Substitutions in a nanobody against a cyclophilin-like domain

The target was a cyclophilin-like domain-containing protein from Bacteroidota: MSQDPQKATEVILKVGEKKFKAKFNNSTTAKDVLSKLPYTVNLDQYEFDYCGIIPAPLAFDEADKHNGWTNGDICLADNYFTILYAGEEQSASHTGLIKIGEVEDKNQLSEIKNLGSNIRLTVSSSI

The starting binder was this nanobody, numbered sequentially rather than by an antibody scheme: QLQLVETGGGLVKPGGSLRLSCVVSGFDVGFYWMAWVRQAPGKELEWVSSIFSNTGYIYYEDSVKGRFTISTDNAKNTLYLQMSSLKPEDTAVYYCAREARFTGDPDYWGQGTQVTVSS

The site lay mostly on strands of the target. One stretch, from Asp44 to Asp49, set Tyr46 among acidic side chains, with Ser117 nearby. All three of the nanobody's binding loops, CDR1, CDR2 and CDR3, met this stretch, and CDR3 also reached a patch formed by the target's Cys51, Ala77, Thr82 and His94.

Every structure and effect described here was computed rather than measured. Each candidate was made from the working design, meaning the best so far, and compared with it.

The first candidate combined Phe31Asn in CDR1 with Arg101Phe in CDR3. Phe31 had rested against the target's Gln45, Tyr46 and Glu47, while Arg101 had touched target Tyr46 and formed a salt bridge with Asp49. The modelled interaction got much weaker, and the nanobody could not be placed reliably. Losing either the ring or the charge pair could have been responsible.

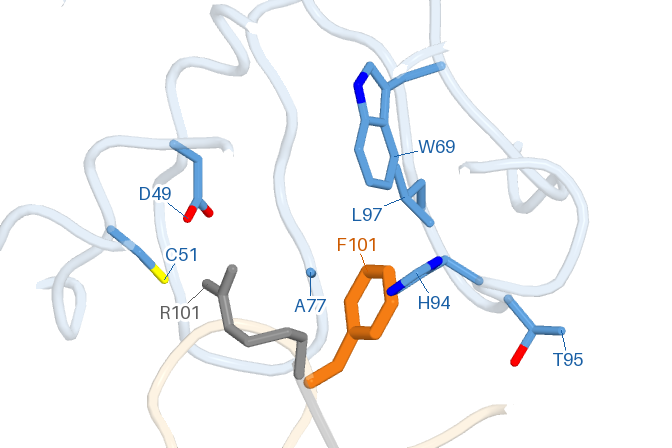
Arg101Phe is shown near target Asp49, Cys51 and His94, with the old side chain gray, the new one orange and target residues blue. Each close-up shows one of several predicted models, with close polar atoms joined by dashes; a bond that most other predictions lack is treated as absent in the text.

Tyr32Lys replaced a CDR1 ring that lay against target Glu47 and hydrogen-bonded to it. This was predicted to be highly deleterious, and no trustworthy structure emerged. A lysine beside a glutamate looks attractive, but a flexible charged chain apparently could not stand in for tyrosine's flat surface and well-placed hydroxyl.

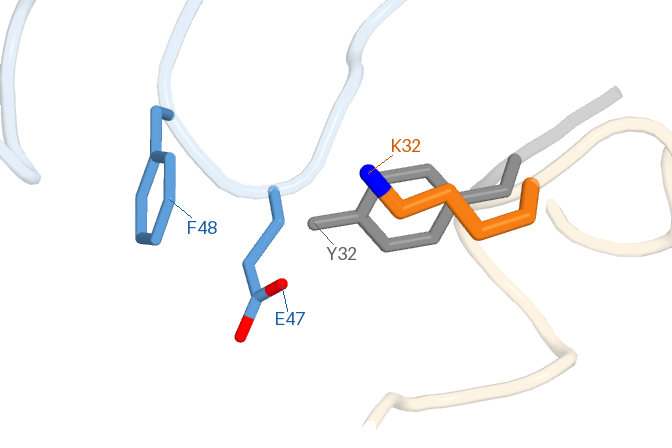
Tyr32Lys is shown beside target Glu47 and Phe48.

In CDR2, Tyr57Leu changed a residue that leaned on target Asp44. The substitution was expected to hurt. The new contacts were uncertain, though a branched aliphatic side chain may have been a poor neighbor for the carboxylate.

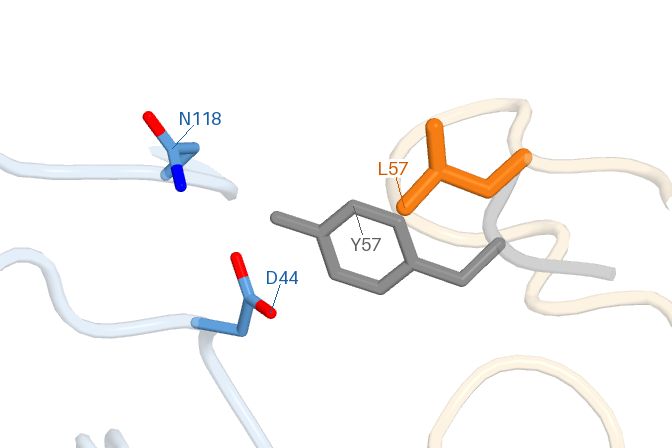
Tyr57Leu appears with target Asp44 and Asn118.

Thr55His and Arg101Trp came together. Thr55, in CDR2, had touched the target's Asp44 and Ser117, and Arg101 had engaged its Tyr46 and Asp49. The pair was predicted to destabilize the complex severely, leaving its arrangement unclear. An aromatic ring had again replaced the positive charge at 101, which made the salt bridge a suspect, although neither candidate isolated it.

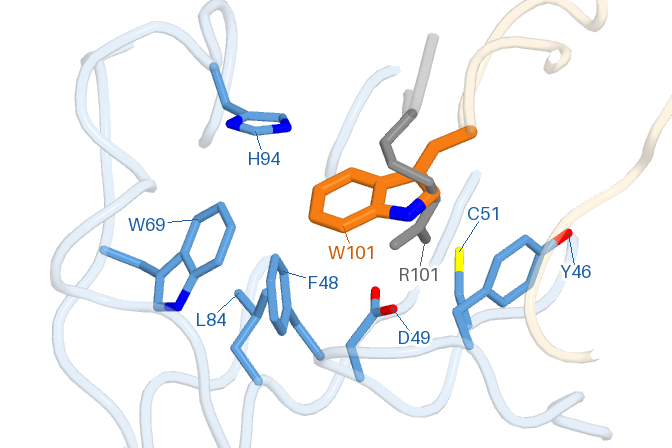
Arg101Trp is shown among target Tyr46, Asp49, Cys51 and His94.

Phe52His altered the CDR2 ring that sat against target Asp44 and Tyr46. The prediction was that it would be very harmful. There was no dependable geometry to inspect, but the smaller, more polar imidazole probably covered the target's tyrosine less well.

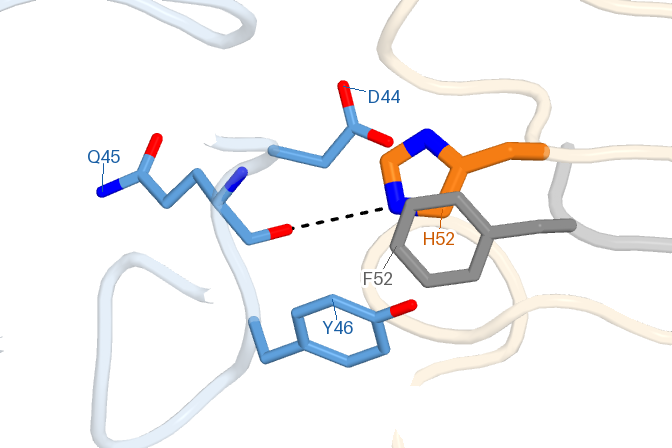
Phe52His is shown with target Asp44, Gln45 and Tyr46.

Phe102Glu put an acid where a CDR3 ring had contacted the target's Cys51, Ala77, Thr82 and His94. The modelled interaction became far weaker, with no settled placement. A carboxylate is costly to strip of water, and it probably suited neither this partly nonpolar patch nor the nearby target Asp49.

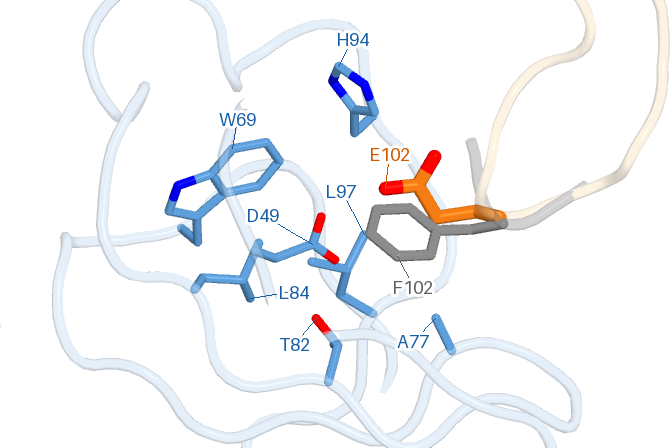
Phe102Glu is laid onto the earlier design's pose, near target Asp49, Ala77, Thr82 and His94.

Asn54Leu changed a CDR2 residue that hydrogen-bonded to the backbone of target Gln45. It was expected to hurt badly, and the resulting structure was too uncertain to read. Leucine is close to asparagine in size but has no amide, so the missing hydrogen bond was a likely cause.

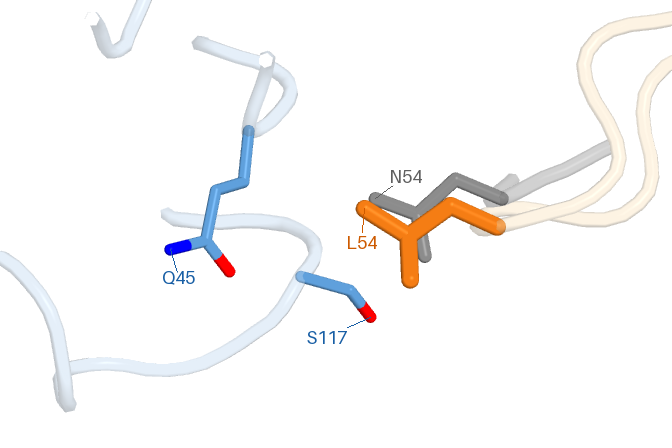
Asn54Leu appears with target Gln45 and Ser117.

Phe102Gln offered an uncharged amide in place of the ring on the target's Cys51, Ala77, Thr82 and His94. It was predicted to be deleterious, though less so than glutamate. Its contacts could not be assigned, but the comparison suggested one cost for losing the ring and another for adding negative charge.

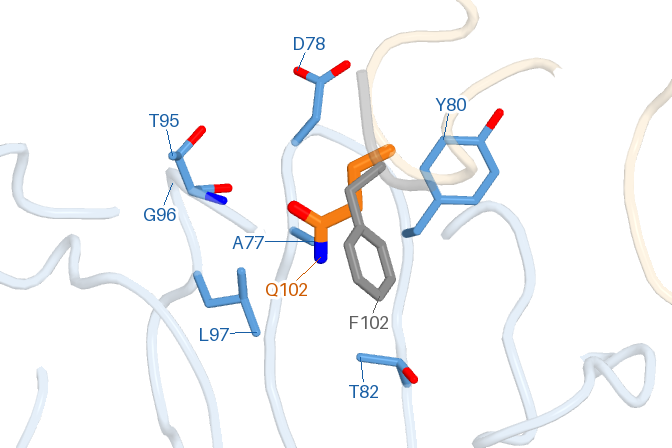
Phe102Gln is overlaid on the earlier design's pose, near target Ala77, Asp78, Tyr80 and Thr82.

Phe31Val shortened the side chain spanning target Gln45, Tyr46 and Glu47 while keeping it hydrophobic. A large destabilization was predicted, with no clear docking arrangement. Hydrophobicity alone seemed insufficient, perhaps because valine could not reach across that stretch.

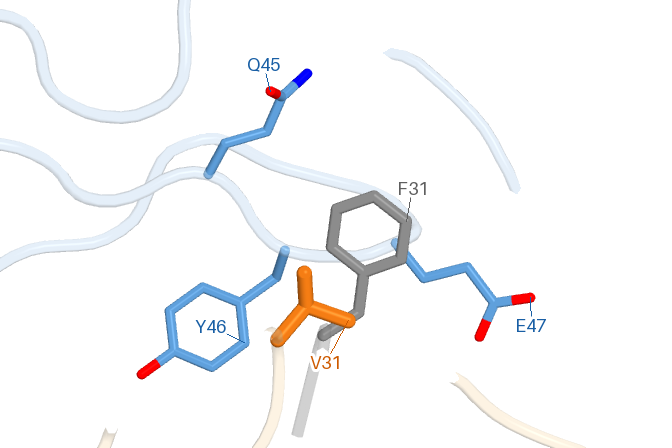
Phe31Val is shown against target Gln45, Tyr46 and Glu47.

Phe52Val made the same exchange at the ring touching target Asp44 and Tyr46. Here the modelled interaction weakened sharply, and the nanobody's position was in doubt. Taken with the histidine result, this suggested a need for a broad, nonpolar face at 52.

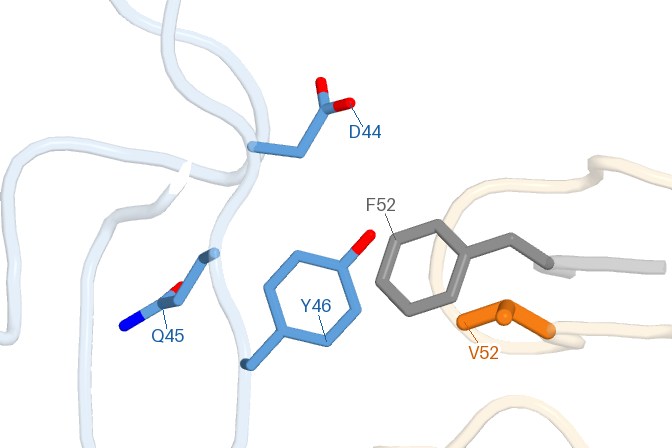
Phe52Val is shown beside target Asp44, Gln45 and Tyr46.

The next candidate paired Tyr57Gly, removing the side chain on target Asp44, with Phe102Tyr, adding a hydroxyl to the ring on the target's Cys51 patch. Together they were predicted to be neutral, so the starting sequence remained the working design. Gly57 made no consistent contact, while Tyr102 kept target Cys51 and Ala77 and traded Thr82 and His94 for Tyr80. Elsewhere, the backbone of binder Asn54 gained a hydrogen bond to target Ser117, but binder Trp33 lost its hold on target Tyr46, and binder Phe52 left target Asp44. Keeping a ring at 102 may have made the change tolerable, though opposing effects could also have cancelled.

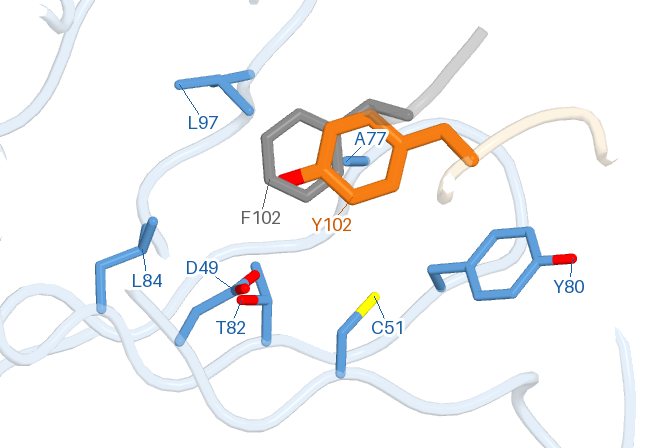
Phe102Tyr is shown among target Cys51, Ala77, Tyr80 and Thr82.

Pro106Tyr changed a CDR3 residue that had no lasting contact with the target. It was predicted to be helpful and entered the working design. Tyr106 made no regular contact either, but binder Arg101 now touched target Cys51, while binder Tyr57 slipped off target Asp44. These contacts did not clearly explain the gain; removing proline's backbone constraint may have let the loop settle differently.

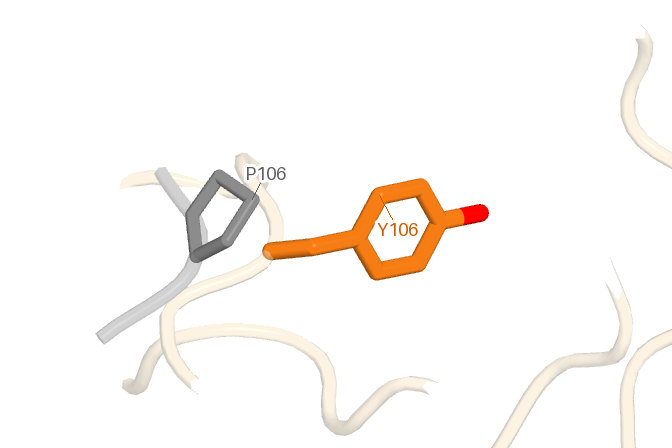
Pro106Tyr is shown with no target residue close enough to be drawn.

Thr55Val swapped a hydroxyl for a methyl group on the side chain touching target Asp44 and Ser117. The modelled interaction got much stronger, and the substitution was carried forward alongside Tyr106. Val55 kept the same neighbors, and binder Tyr57 returned to target Asp44. Threonine's hydroxyl had shown no hydrogen bond to the target, so valine probably filled the same space without the cost of burying an unpaired polar group.

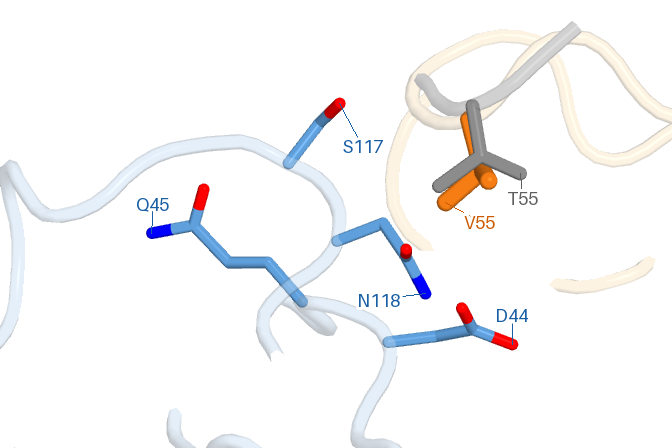
Thr55Val appears with target Asp44, Gln45, Ser117 and Asn118.

Phe31Trp enlarged the ring lying across target Gln45, Tyr46 and Glu47. This was predicted to be very harmful. Trp31 touched the same residues, but binder Tyr32 lost both its packing and its hydrogen bond with target Glu47. A bond that the working design had by then acquired, from the backbone of binder Asn54 to target Ser117, also disappeared. The bulkier indole seemed to fit only by displacing other parts of the interface.

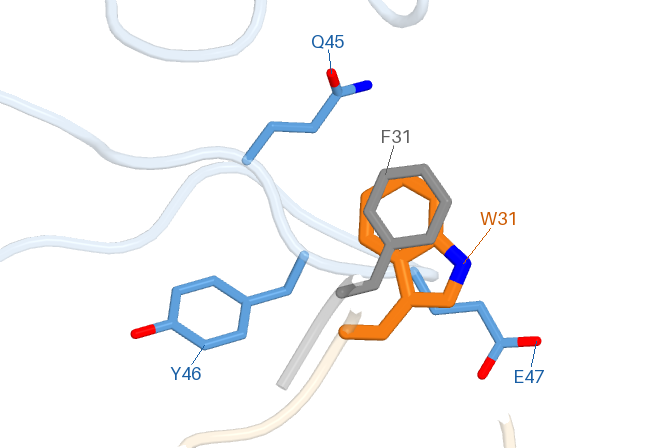
Phe31Trp is shown against target Gln45, Tyr46 and Glu47.

Phe52Trp and Asn54Gln enlarged two CDR2 residues at once. In the working design, Phe52 rested on target Tyr46, and Asn54 bonded to the target's Gln45 backbone and Ser117. The combination was expected to hurt greatly, and it yielded no reliable view of the interface. Crowding from the indole or an overreaching amide could each have been the cause.

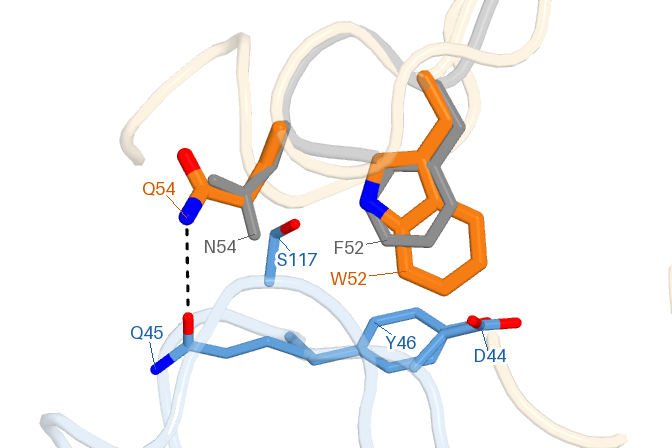
Phe52Trp and Asn54Gln are shown with target Asp44, Gln45, Tyr46 and Ser117.

Phe27His, at a CDR1 residue that only grazed target Glu47, was tried with Asn54Glu, at the residue bonded to target Gln45 and Ser117. The pair was predicted to destabilize the complex strongly. His27 remained marginal. Glu54 kept the backbone bond to target Ser117 and added packing and another hydrogen bond there, but the bond to target Gln45 was gone. That bond may have mattered more than its replacements, although the added charge or His27 could also have contributed.

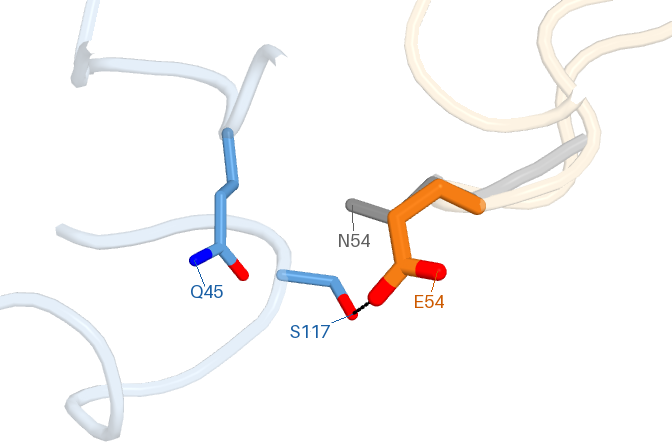
Asn54Glu appears with target Gln45 and Ser117.

Trp33Leu shrank a CDR1 side chain that pressed against target Tyr46. The modelled interaction got weaker. Leu33 scarcely reached that tyrosine, and binder Asn54 lost its bond to the target's Gln45 backbone. The indole probably both covered the tyrosine and helped keep CDR2 in position.

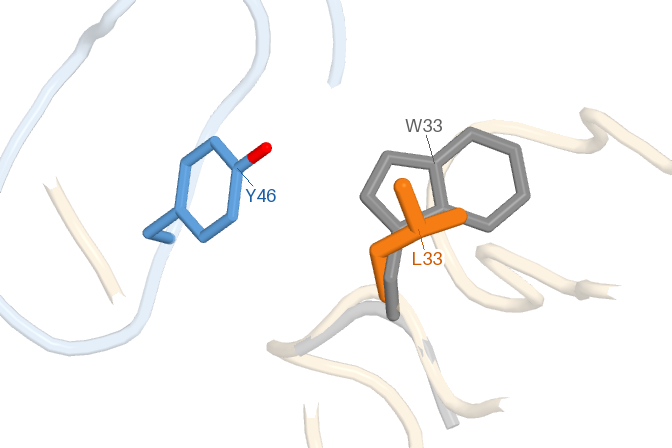
Trp33Leu is shown beside target Tyr46.

Asp28Asn in CDR1 was combined with Gly104Asp in CDR3. Asp28 had only brushed target Glu47, and Gly104 had no persistent partner. Predicted to be beneficial, both substitutions joined the working design. Asn28 lay against target Glu47 and hydrogen-bonded to it, while Asp104 formed a hydrogen bond with target Tyr80. The first plausibly turned a repulsion between acids into an attraction, and the second supplied an acceptor where there had been no side chain, but their contributions could not be separated.

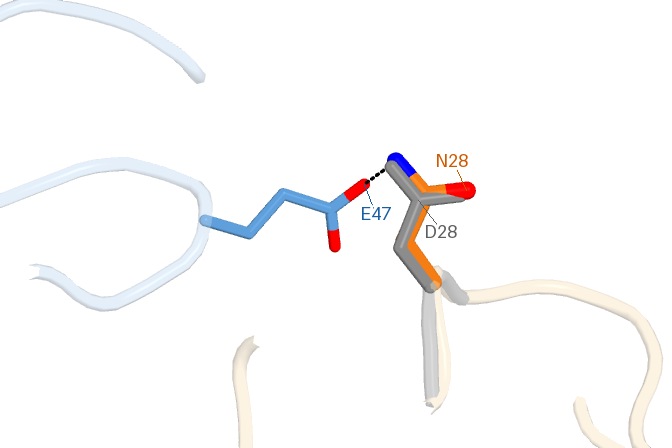
Asp28Asn is shown beside target Glu47.

The best design overall carried Asp28Asn, Thr55Val, Gly104Asp and Pro106Tyr, and its confidently modelled interaction was much stronger than that of the start. Its sequence was: QLQLVETGGGLVKPGGSLRLSCVVSGFNVGFYWMAWVRQAPGKELEWVSSIFSNVGYIYYEDSVKGRFTISTDNAKNTLYLQMSSLKPEDTAVYYCAREARFTDDYDYWGQGTQVTVSS

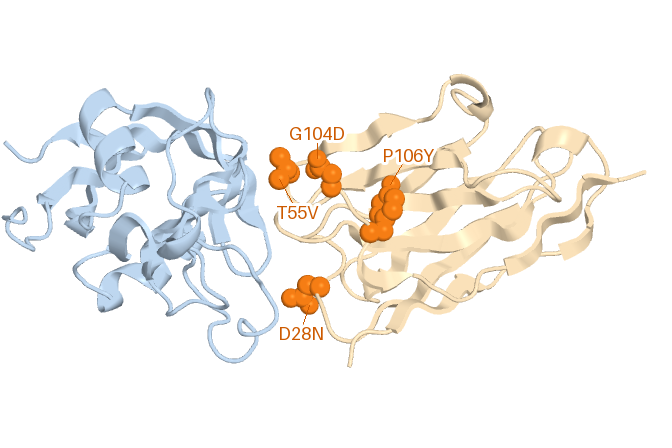
The whole final complex is shown with the target pale blue, the binder pale orange and the side chains that differ from the start as orange spheres.

What, then, did this target want from a binder? The predictions favored aromatic residues around the target's Tyr46 and Glu47, namely binder Phe31, Tyr32, Trp33 and Phe52. Fit mattered, since both a smaller and a larger side chain were predicted to be very harmful at 31. In CDR2, they favored Asn54 for its hydrogen bond to the target backbone, a small nonpolar valine at 55, and tyrosine over leucine at 57. In CDR3, they favored a ring at 102 on the target's Cys51 and Ala77, and tyrosine over proline at 106, away from direct contact. With support only from paired substitutions, they also favored Arg101 opposite target Asp49, a neutral amide at 28 beside target Glu47, and an acceptor at 104 for target Tyr80.

The predictions argued against replacing the central rings with small or polar side chains, enlarging residues that already fitted, or giving up the asparagine at 54. Even on this acidic site, they did not favor trading a well-placed tyrosine for a positive charge.